# A nanobody against a Psychromonas helix-turn-helix protein

The surface this nanobody covers on its target, a helix-turn-helix type 11 domain-containing protein from Psychromonas, has three parts: the N-terminal segment, the C-terminal end, and a central loop leading into an arginine-bearing helix.

Target: MPISRTKTSFYRRLLLAHFIDNGINTVPKIMDEIDIPRRTAQDSIASLKDLDIVCSFKGALKDGEYIIESWGGISKGWVADNIDSMKSQLGY

Starting nanobody: QVQLVESGGGLVQAGGSLRLSCAASGFTVSDDDMYWYRQAPGKEREWVAAIYASDGGTEYADSVKGRFTISRDNAKNTVYLQMNSLKPEDTAVYYCYVILWRAYWGQGTQVTVSA

Predicted structure:
């Protein structure tokens, strides 16, 4: 059972939630920030709900932006304090 | 222990082909999204290709689309990058990449495309 994926998938999702909450809130912006493929970014955003993070898309498709409406039970302060460590562990 | 070992690089004439291999150990390649990146001299590392665990789907950077093909052989626990119609601008060190509980990179394999 590949349990190692769970931690890095978790960290990638937290990193993206942090980006969205701080203005890096479209797929192109995220791709430019950490040089990942479009589908990797899209799948990570779509999976935020698995962490009870409520993320919505507001506005027109071409001009819209993601918004974090709720962090659920996750401390966004802890994520912000640990963002550099998470980037390093993800190889970004 | 997780290890990625790239091979298959070398010197090739423009228009030629190479197949890179990434032999993986310590995890199963079909369980994780796998990526190729490359780094040309004096440039930042850039994404090249991805193969996705969920459905075997693939994605390519625009600069290689139609010329490069990522694939995997689950029996050999190996990911491949077939590179066709090579150009001098494809010259780089090519890296295999996976995220498990942290990022793992291979040592890289040099591809040099002469005019």
């Amino acid at each position: 059972m590949p349990i190692s994926r769970t931690k890095t998938s978790f960290y990638r999702r937290l990193l993206l939630a942090h980006f969205i909450d701080n203005g890096i809130n479209t797929v192109p912006k995220i791709m430019d920030e950490i040089d990942i493929p479009r589908r990797t970014a899209q799948d990570s955003i779509a999976s935020l709900k698995d962490l009870d993070i409520v993320c919505s898309f507001k506005g027109a498709l071409k001009d819209g932006e993601y918004i974090i409406e709720s962090w659920g039970g996750i401390s966004k302060g802890w994520v912000a304090d640990n963002i550099d460590s998470m980037k390093s562990q993800l190889g970004y | 222990q997780v290890q990625l070992v790239e091979s298959g690089g070398g010197l090739v004439q423009a228009g030629g082909s190479l197949r890179l291999s990434c032999a993986a150990s310590g995890f199963t390649v079909s369980d994780d999204d796998m990526y190729w990146y490359r780094q040309a001299p004096g440039k930042e590392r850039e994404w090249v290709a991805a193969i996705y665990a969920s459905d075997g789907g693939t994605e390519y950077a625009d600069s290689v689309k139609g010329r490069f093909t990522i694939s995997r052989d689950n029996a050999k626990n190996t990911v491949y990058l077939q590179m066709n119609s090579l150009k001098p601008e494809d010259t780089a060190v090519y890296y295999c990449y996976v995220i498990l509980w942290r990022a793992y990179w291979g040592q890289g394999t040099q591809v040099t495309v002469s005019a």

All structures are computed, and every change in binding reflects a model's judgment of the interface rather than a measurement. Numbering runs sequentially along each chain, not by an antibody scheme.

The binder's CDR3 lies against both ends of the target, and its CDR1 reaches target Arg5. Its CDR2, with Tyr35, Tyr37 and Trp47, covers the target from Asp35 to Thr40. Each mutant is compared with the parent sequence, the best design up to that point. Substituted residues always belong to the binder, and the residues they touch to the target.

## CDR3 and the two ends of the target

In Asp32→Glu/Trp101→Phe/Ala103→Ser, the original Asp32 packs and forms a salt bridge with Arg5. Trp101 rests on Ile3 and Ala103 on Leu90, and their backbones hydrogen-bond to those of Ser4 and Gln89, respectively. Predicted binding remains comparable, so the parent sequence stays. Glu32 and Phe101 make no stable contact, while Ser103 keeps alanine's contacts and adds a hydrogen bond to the Gln89 backbone, which may offset the losses.

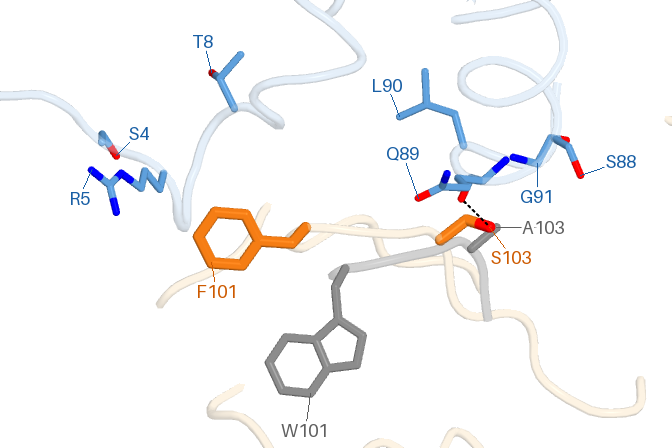
Trp101→Phe and Ala103→Ser near target Ser4, Gln89 and Leu90, with old side chains gray, new ones orange and target residues blue. The close-ups each come from a single predicted structure, whose polar contacts are dashed; the text goes by what most predictions agree on, which may be fewer bonds.

Ile99→Gln/Trp101→Tyr/Arg102→Gly alters Ile99, which sits against Thr8 and Leu90, Trp101 on Ile3, and Arg102, which only grazes Thr8 and Gln89. This mutant is predicted to bind much more strongly and becomes the parent sequence. Gln99 keeps the packing and adds hydrogen bonds to Arg12, Tyr92 and the Leu90 backbone. Tyr101 lies on Ile3 and Ser4, Gly102 makes little contact, and binder Asp31 and Leu100 each lose a backbone hydrogen bond. An amide can both donate and accept hydrogen bonds, so Gln99 plausibly ties the target's two ends together, though its share of the gain is not isolated.

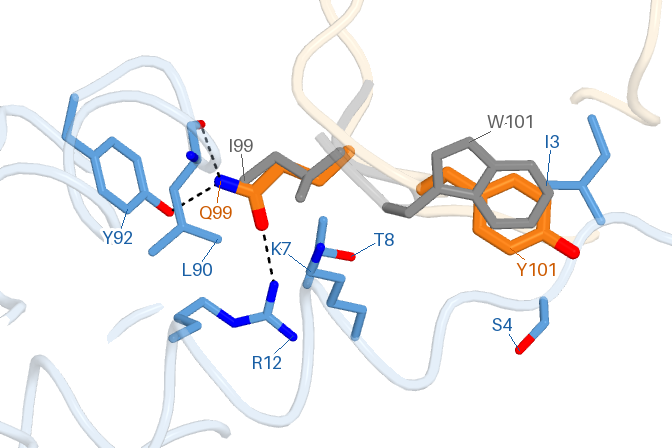
Ile99→Gln and Trp101→Tyr among target Ile3, Ser4, Thr8, Arg12, Leu90 and Tyr92.

## CDR2 and the N-terminal segment

Tyr52→Glu/Ser54→Gly/Tyr101→Ala replaces the ring lying against Arg39, a hydroxyl bonded to that same arginine, and the ring on Ile3 and Ser4. The short version: much worse predicted binding. The model cannot place this mutant reliably, so its contacts are unknown. Losing two aromatic surfaces may cost more than an acid near Arg39 can repay.

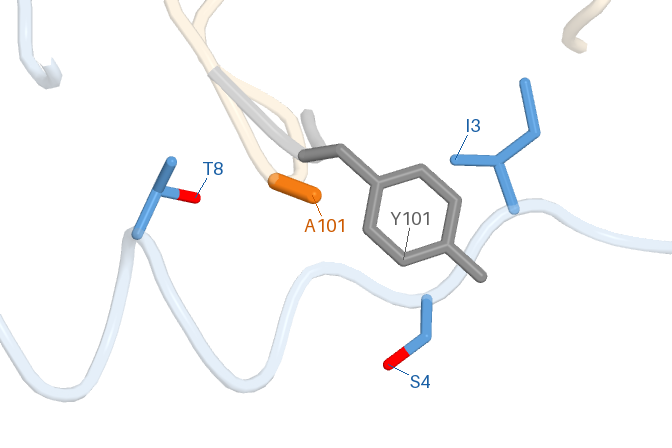
Tyr101→Ala, laid onto the parent's pose, near target Ile3, Ser4 and Thr8.

Asp33→Lys/Tyr101→Arg/Gly102→Leu changes Asp33, which has no stable contact, Tyr101 on Ile3 and Ser4, and Gly102, which brushes Thr8 and Gln89. Basically, this pushes predicted binding sharply downward, leaving no dependable pose. Added positive charge may suit an arginine-rich surface poorly.

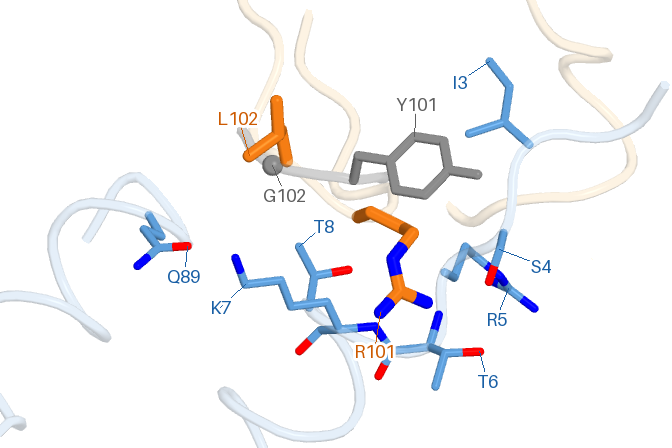
Tyr101→Arg and Gly102→Leu, laid onto the parent's pose, near target Ile3, Arg5, Thr8 and Gln89.

Tyr52→His/Tyr97→Gln/Tyr101→Asn exchanges three tyrosines, which respectively pack against Arg39, hydrogen-bond to the Leu90 backbone, and cover Ile3 and Ser4. Modelling suggests far poorer binding, with no settled placement. The smaller polar replacements can still form hydrogen bonds but probably lack tyrosine's reach and breadth.

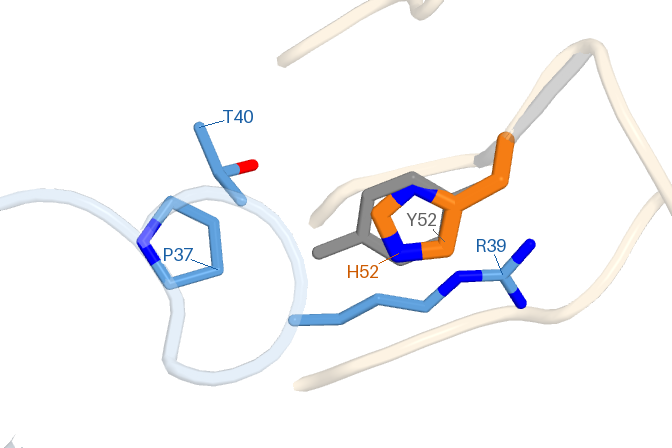
Tyr52→His, laid onto the parent's pose, beside target Pro37, Arg39 and Thr40.

## CDR3 around Thr8 and Leu90

Gly26→Leu/Tyr97→Phe/Gln99→Arg involves Gly26, in marginal contact with Ile3, Tyr97, bonded to the Leu90 backbone, and Gln99, which bonds to that backbone, Arg12 and Tyr92. Predicted binding deteriorates greatly, and the pose is uncertain. Phenylalanine lacks the bonding hydroxyl, and Arg99 would bring a positive charge toward target Arg12; either could be responsible.

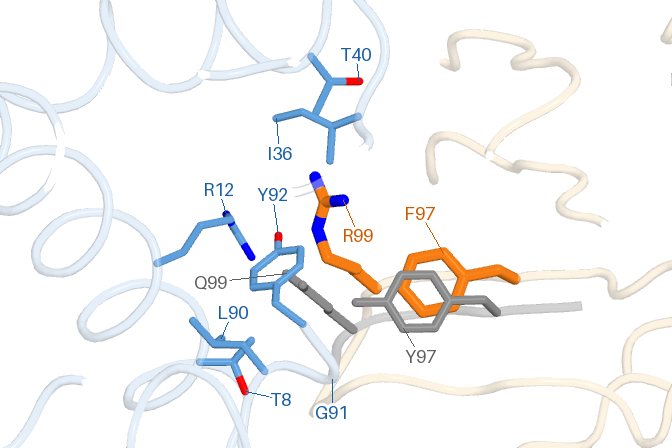
Gln99→Arg and Tyr97→Phe near target Thr8, Arg12, Leu90 and Tyr92.

In Glu59→Asp/Tyr101→Val/Gly102→Val, the original Glu59 packs against Pro37 and Arg38 and hydrogen-bonds to the backbone of Arg38 and Arg39. Tyr101 covers Ile3 and Ser4, and Gly102 skims Thr8 and Gln89. This mutant is expected to bind much less strongly and has no reliable pose. Aspartate may be too short to reach the backbone, and two branched valines may constrain CDR3.

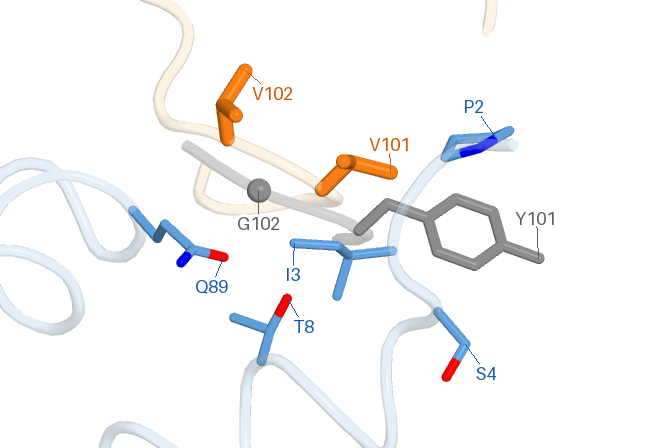
Tyr101→Val and Gly102→Val near target Ile3, Ser4, Thr8 and Gln89.

Ser54→Thr/Gln99→Met/Gly102→Arg changes the serine bonded to Arg39, the glutamine linking Arg12, Leu90 and Tyr92, and the glycine beside Thr8 and Gln89. In brief, predicted binding is much worse. Thr54 keeps its hydrogen bond, and Arg102 makes only glancing contact. Met99 still packs against Thr8 and Leu90 but loses glutamine's hydrogen bonds, suggesting that filling this space is not enough. The return of arginine at 102 could also contribute.

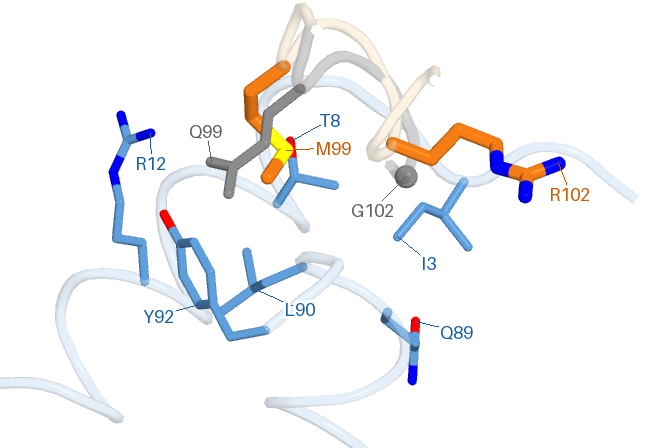
Gln99→Met and Gly102→Arg among target Thr8, Arg12, Gln89, Leu90 and Tyr92.

## Around the target's arginines

Asp32→Glu/Ala53→Ser/Ser54→Arg alters Asp32, packed and salt-bridged with Arg5, Ala53, which has no stable contact, and Ser54, bonded to Arg39. Basically, this pushes predicted binding strongly upward, and the mutant becomes the parent sequence. Glu32 keeps the salt bridge, Ser53 finds no steady partner, and Arg54 sits close to the like charge of Arg39. These local contacts do not explain the gain. A subtle repositioning might, since binder Tyr101 now packs against target Arg5 and the Gly102 backbone hydrogen-bonds to target Thr8.

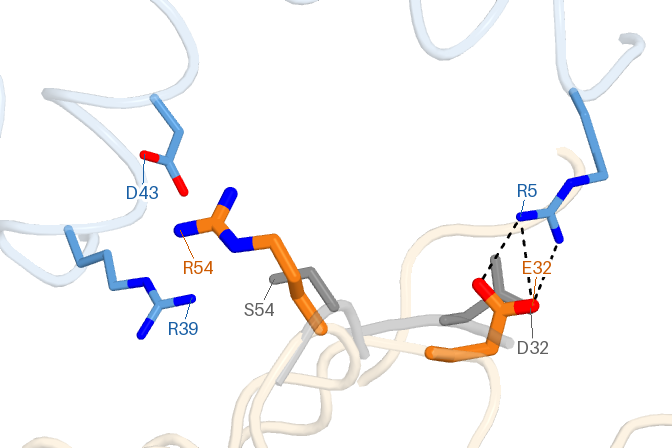
Asp32→Glu and Ser54→Arg with target Arg5, Arg39 and Asp43.

Glu32→Asp/Ser53→Ala/Gln99→Glu shortens the acid paired with Arg5, removes a hydroxyl with no steady partner, and changes the amide bonded to Arg12, Tyr92 and Leu90. Modelling suggests far poorer binding, without a trustworthy pose. Asp32 and Ala53 both occur in earlier parents, so suspicion falls on Glu99: a carboxylate could pair with Arg12 but cannot donate a hydrogen bond to the Leu90 carbonyl.

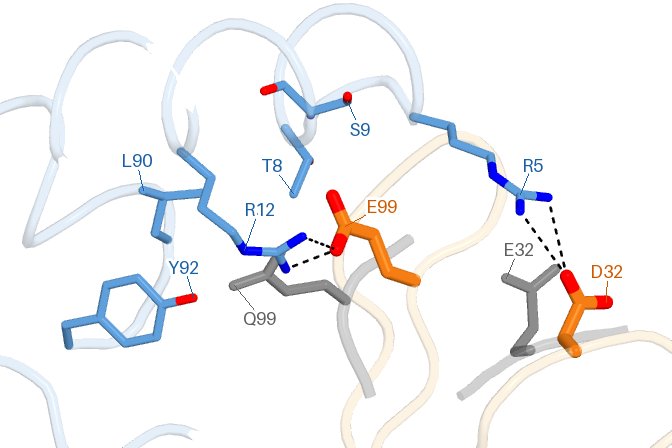
Gln99→Glu and Glu32→Asp near target Arg5, Arg12, Leu90 and Tyr92.

In Tyr52→Glu/Asp55→Gly/Tyr101→Ile, the parent's Tyr52 lies against Arg39 and bonds to Thr40, Asp55 forms a salt bridge with Arg39, and Tyr101 now rests on Pro2 and Arg5. Predicted binding deteriorates greatly, and no clear placement emerges. Moving the acid from 55 to 52 may not replace a ring and a carboxylate holding Arg39 together, though Ile101 could matter too.

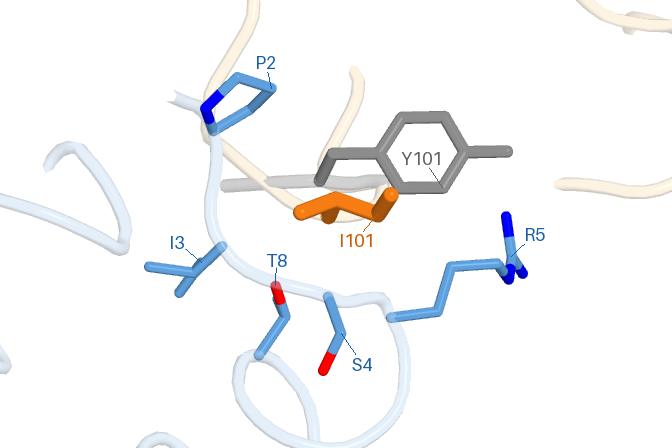
Tyr101→Ile, laid onto the parent's pose, near target Pro2, Arg5 and Thr8.

Glu59→Leu/Tyr101→Gln/Tyr104→Trp replaces the acid bonded to the Arg38 and Arg39 backbone, the ring on Pro2 and Arg5, and a tyrosine that just reaches Pro2. This mutant is expected to bind much less strongly, and its pose is unresolved. Backbone NH groups at the start of a helix often welcome a carboxylate, a role leucine cannot fill.

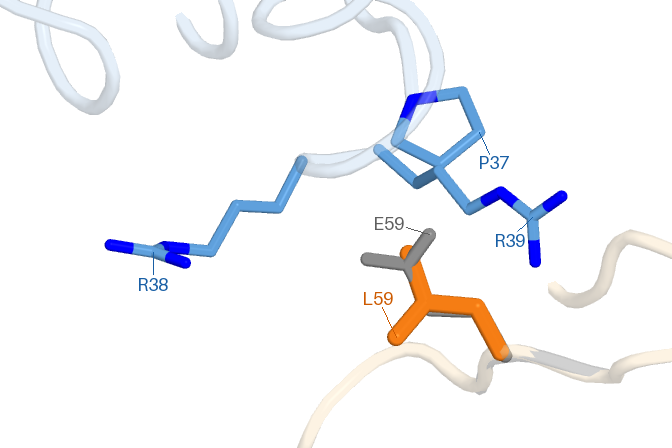
Glu59→Leu, laid onto the parent's pose, beside target Pro37, Arg38 and Arg39.

Glu32→Asp/Arg54→Asp/Gln99→Asp changes the partner of Arg5, the positive neighbor of Arg39, and the amide bonded to Arg12, Tyr92 and Leu90. The short version: much worse predicted binding, with no dependable pose. Each aspartate would lie near a target arginine, so matching charges alone seems insufficient. Asp99 lacks both glutamine's length and its donor group.

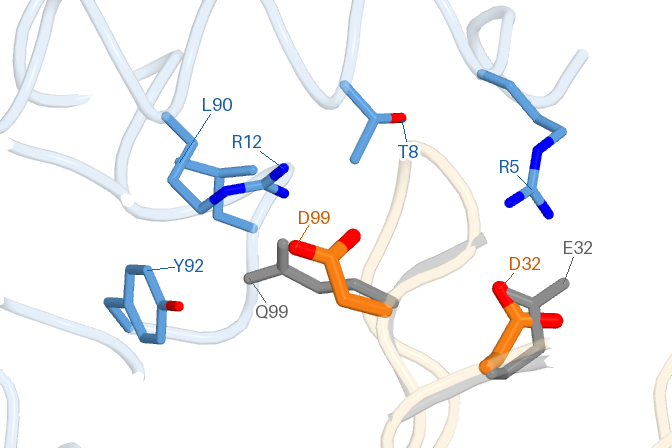
Gln99→Asp and Glu32→Asp, laid onto the parent's pose, near target Arg5, Arg12, Leu90 and Tyr92.

## The central helix and Pro2

Asp55→Asn/Glu59→Asp/Tyr101→Thr neutralizes the salt-bridge partner of Arg39, shortens the acid at the Arg38 and Arg39 backbone, and removes the ring from Pro2 and Arg5. Basically, this drives predicted binding far downward, and the model finds no convincing placement. Even conservative substitutions may be costly where charge and reach matter, although Thr101 clouds that reading.

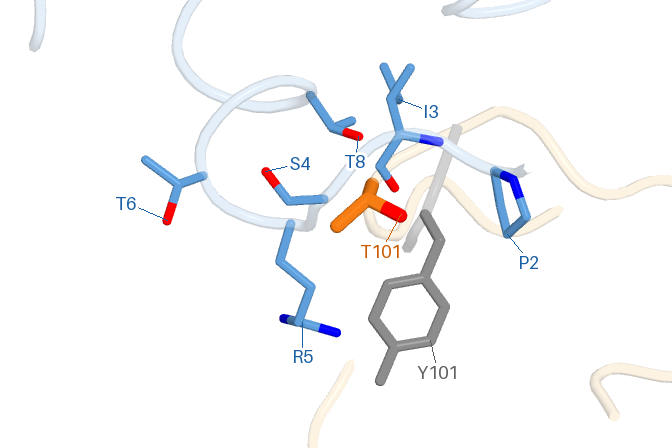
Tyr101→Thr, laid onto the parent's pose, near target Pro2, Arg5 and Thr8.

Tyr35→Arg/Tyr52→Ile/Tyr101→Asn replaces the tyrosines lying on Pro37 and Arg39, both bonded to Thr40, and the one on Pro2 and Arg5. Modelling suggests far poorer binding, with the pose left uncertain. Flat rings pack well against proline and arginine, and these replacements probably cannot reproduce that fit.

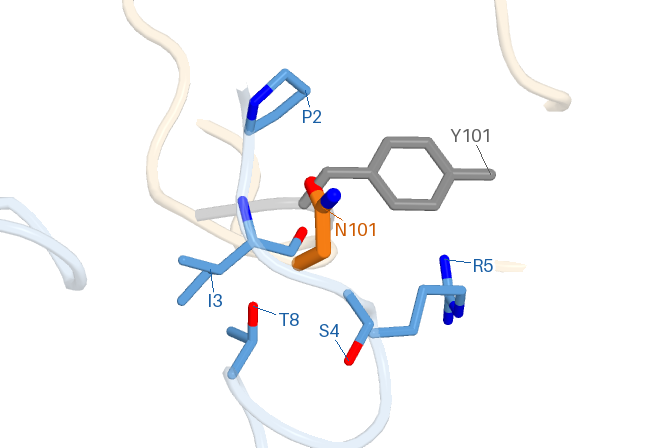
Tyr101→Asn, laid onto the parent's pose, near target Pro2, Ser4 and Arg5.

Tyr52→Arg/Tyr101→Phe/Gly102→Thr alters Tyr52 at Arg39 and Thr40, Tyr101 on Pro2 and Arg5, and Gly102, whose backbone bonds to Thr8. Predicted binding deteriorates greatly, without a reliable pose. Keeping a ring at 101 is not sufficient here: Arg52 may repel target Arg39, and threonine may disturb the loop shape that glycine allows.

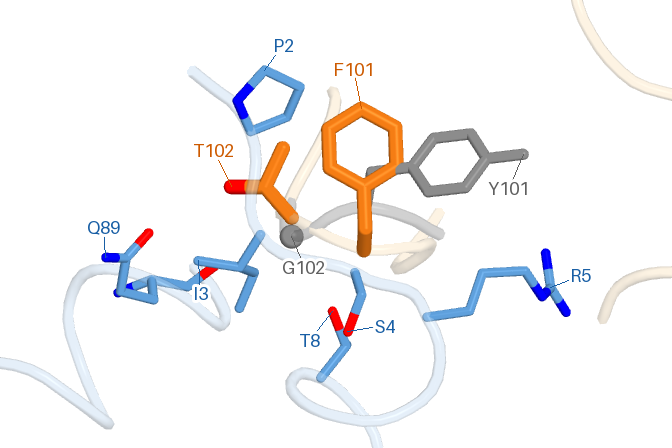
Tyr101→Phe and Gly102→Thr, laid onto the parent's pose, near target Pro2, Arg5, Thr8 and Gln89.

## What the target wants

The best design carries Asp32→Glu/Ala53→Ser/Ser54→Arg/Ile99→Gln/Trp101→Tyr/Arg102→Gly. Its interface is modelled with confidence, and it is predicted to bind far better than the starting nanobody.

Final sequence: QVQLVESGGGLVQAGGSLRLSCAASGFTVSDEDMYWYRQAPGKEREWVAAIYSRDGGTEYADSVKGRFTISRDNAKNTVYLQMNSLKPEDTAVYYCYVQLYGAYWGQGTQVTVSA

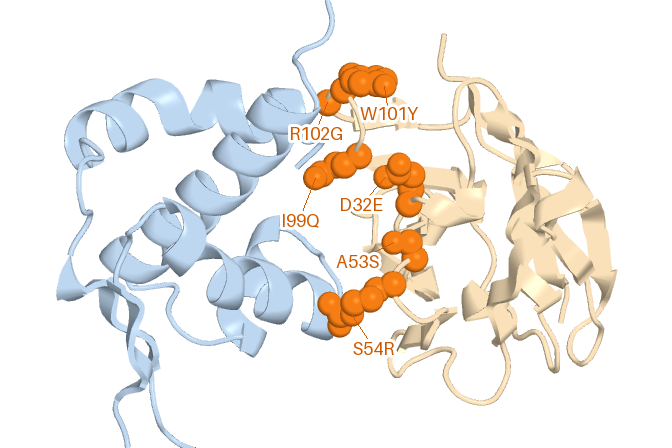
The final complex, with the target pale blue, the binder pale orange and side chains that differ from the start as orange spheres.

At the target's two ends, the predictions favor a neutral amide at binder position 99, packed against Thr8 and Leu90 and bonded to Arg12, Tyr92 and the Leu90 backbone. Around it, they favor Tyr97 bonded to that same backbone, Tyr101 on Pro2 and Arg5, glycine at 102, and an acid at 32 facing Arg5. The backbones of binder residues 100, 102 and 103 hold target Thr8 and Gln89.

At the central loop and helix, they favor binder tyrosines at 35 and 52 bonded to Thr40, Asp55 paired with Arg39, and the full length of Glu59 reaching the helix backbone. Framework Tyr37 and Trp47, never varied, hold target Asp35.

The predictions disfavor stripping away the interface tyrosines, shortening or neutralizing the acids at 55 and 59, enlarging Gly102, and putting a charged or purely hydrophobic side chain at 99. Since every mutant combines substitutions, each preference is an inference, and binder Arg54 shows that a like charge near a target arginine can sometimes be tolerated.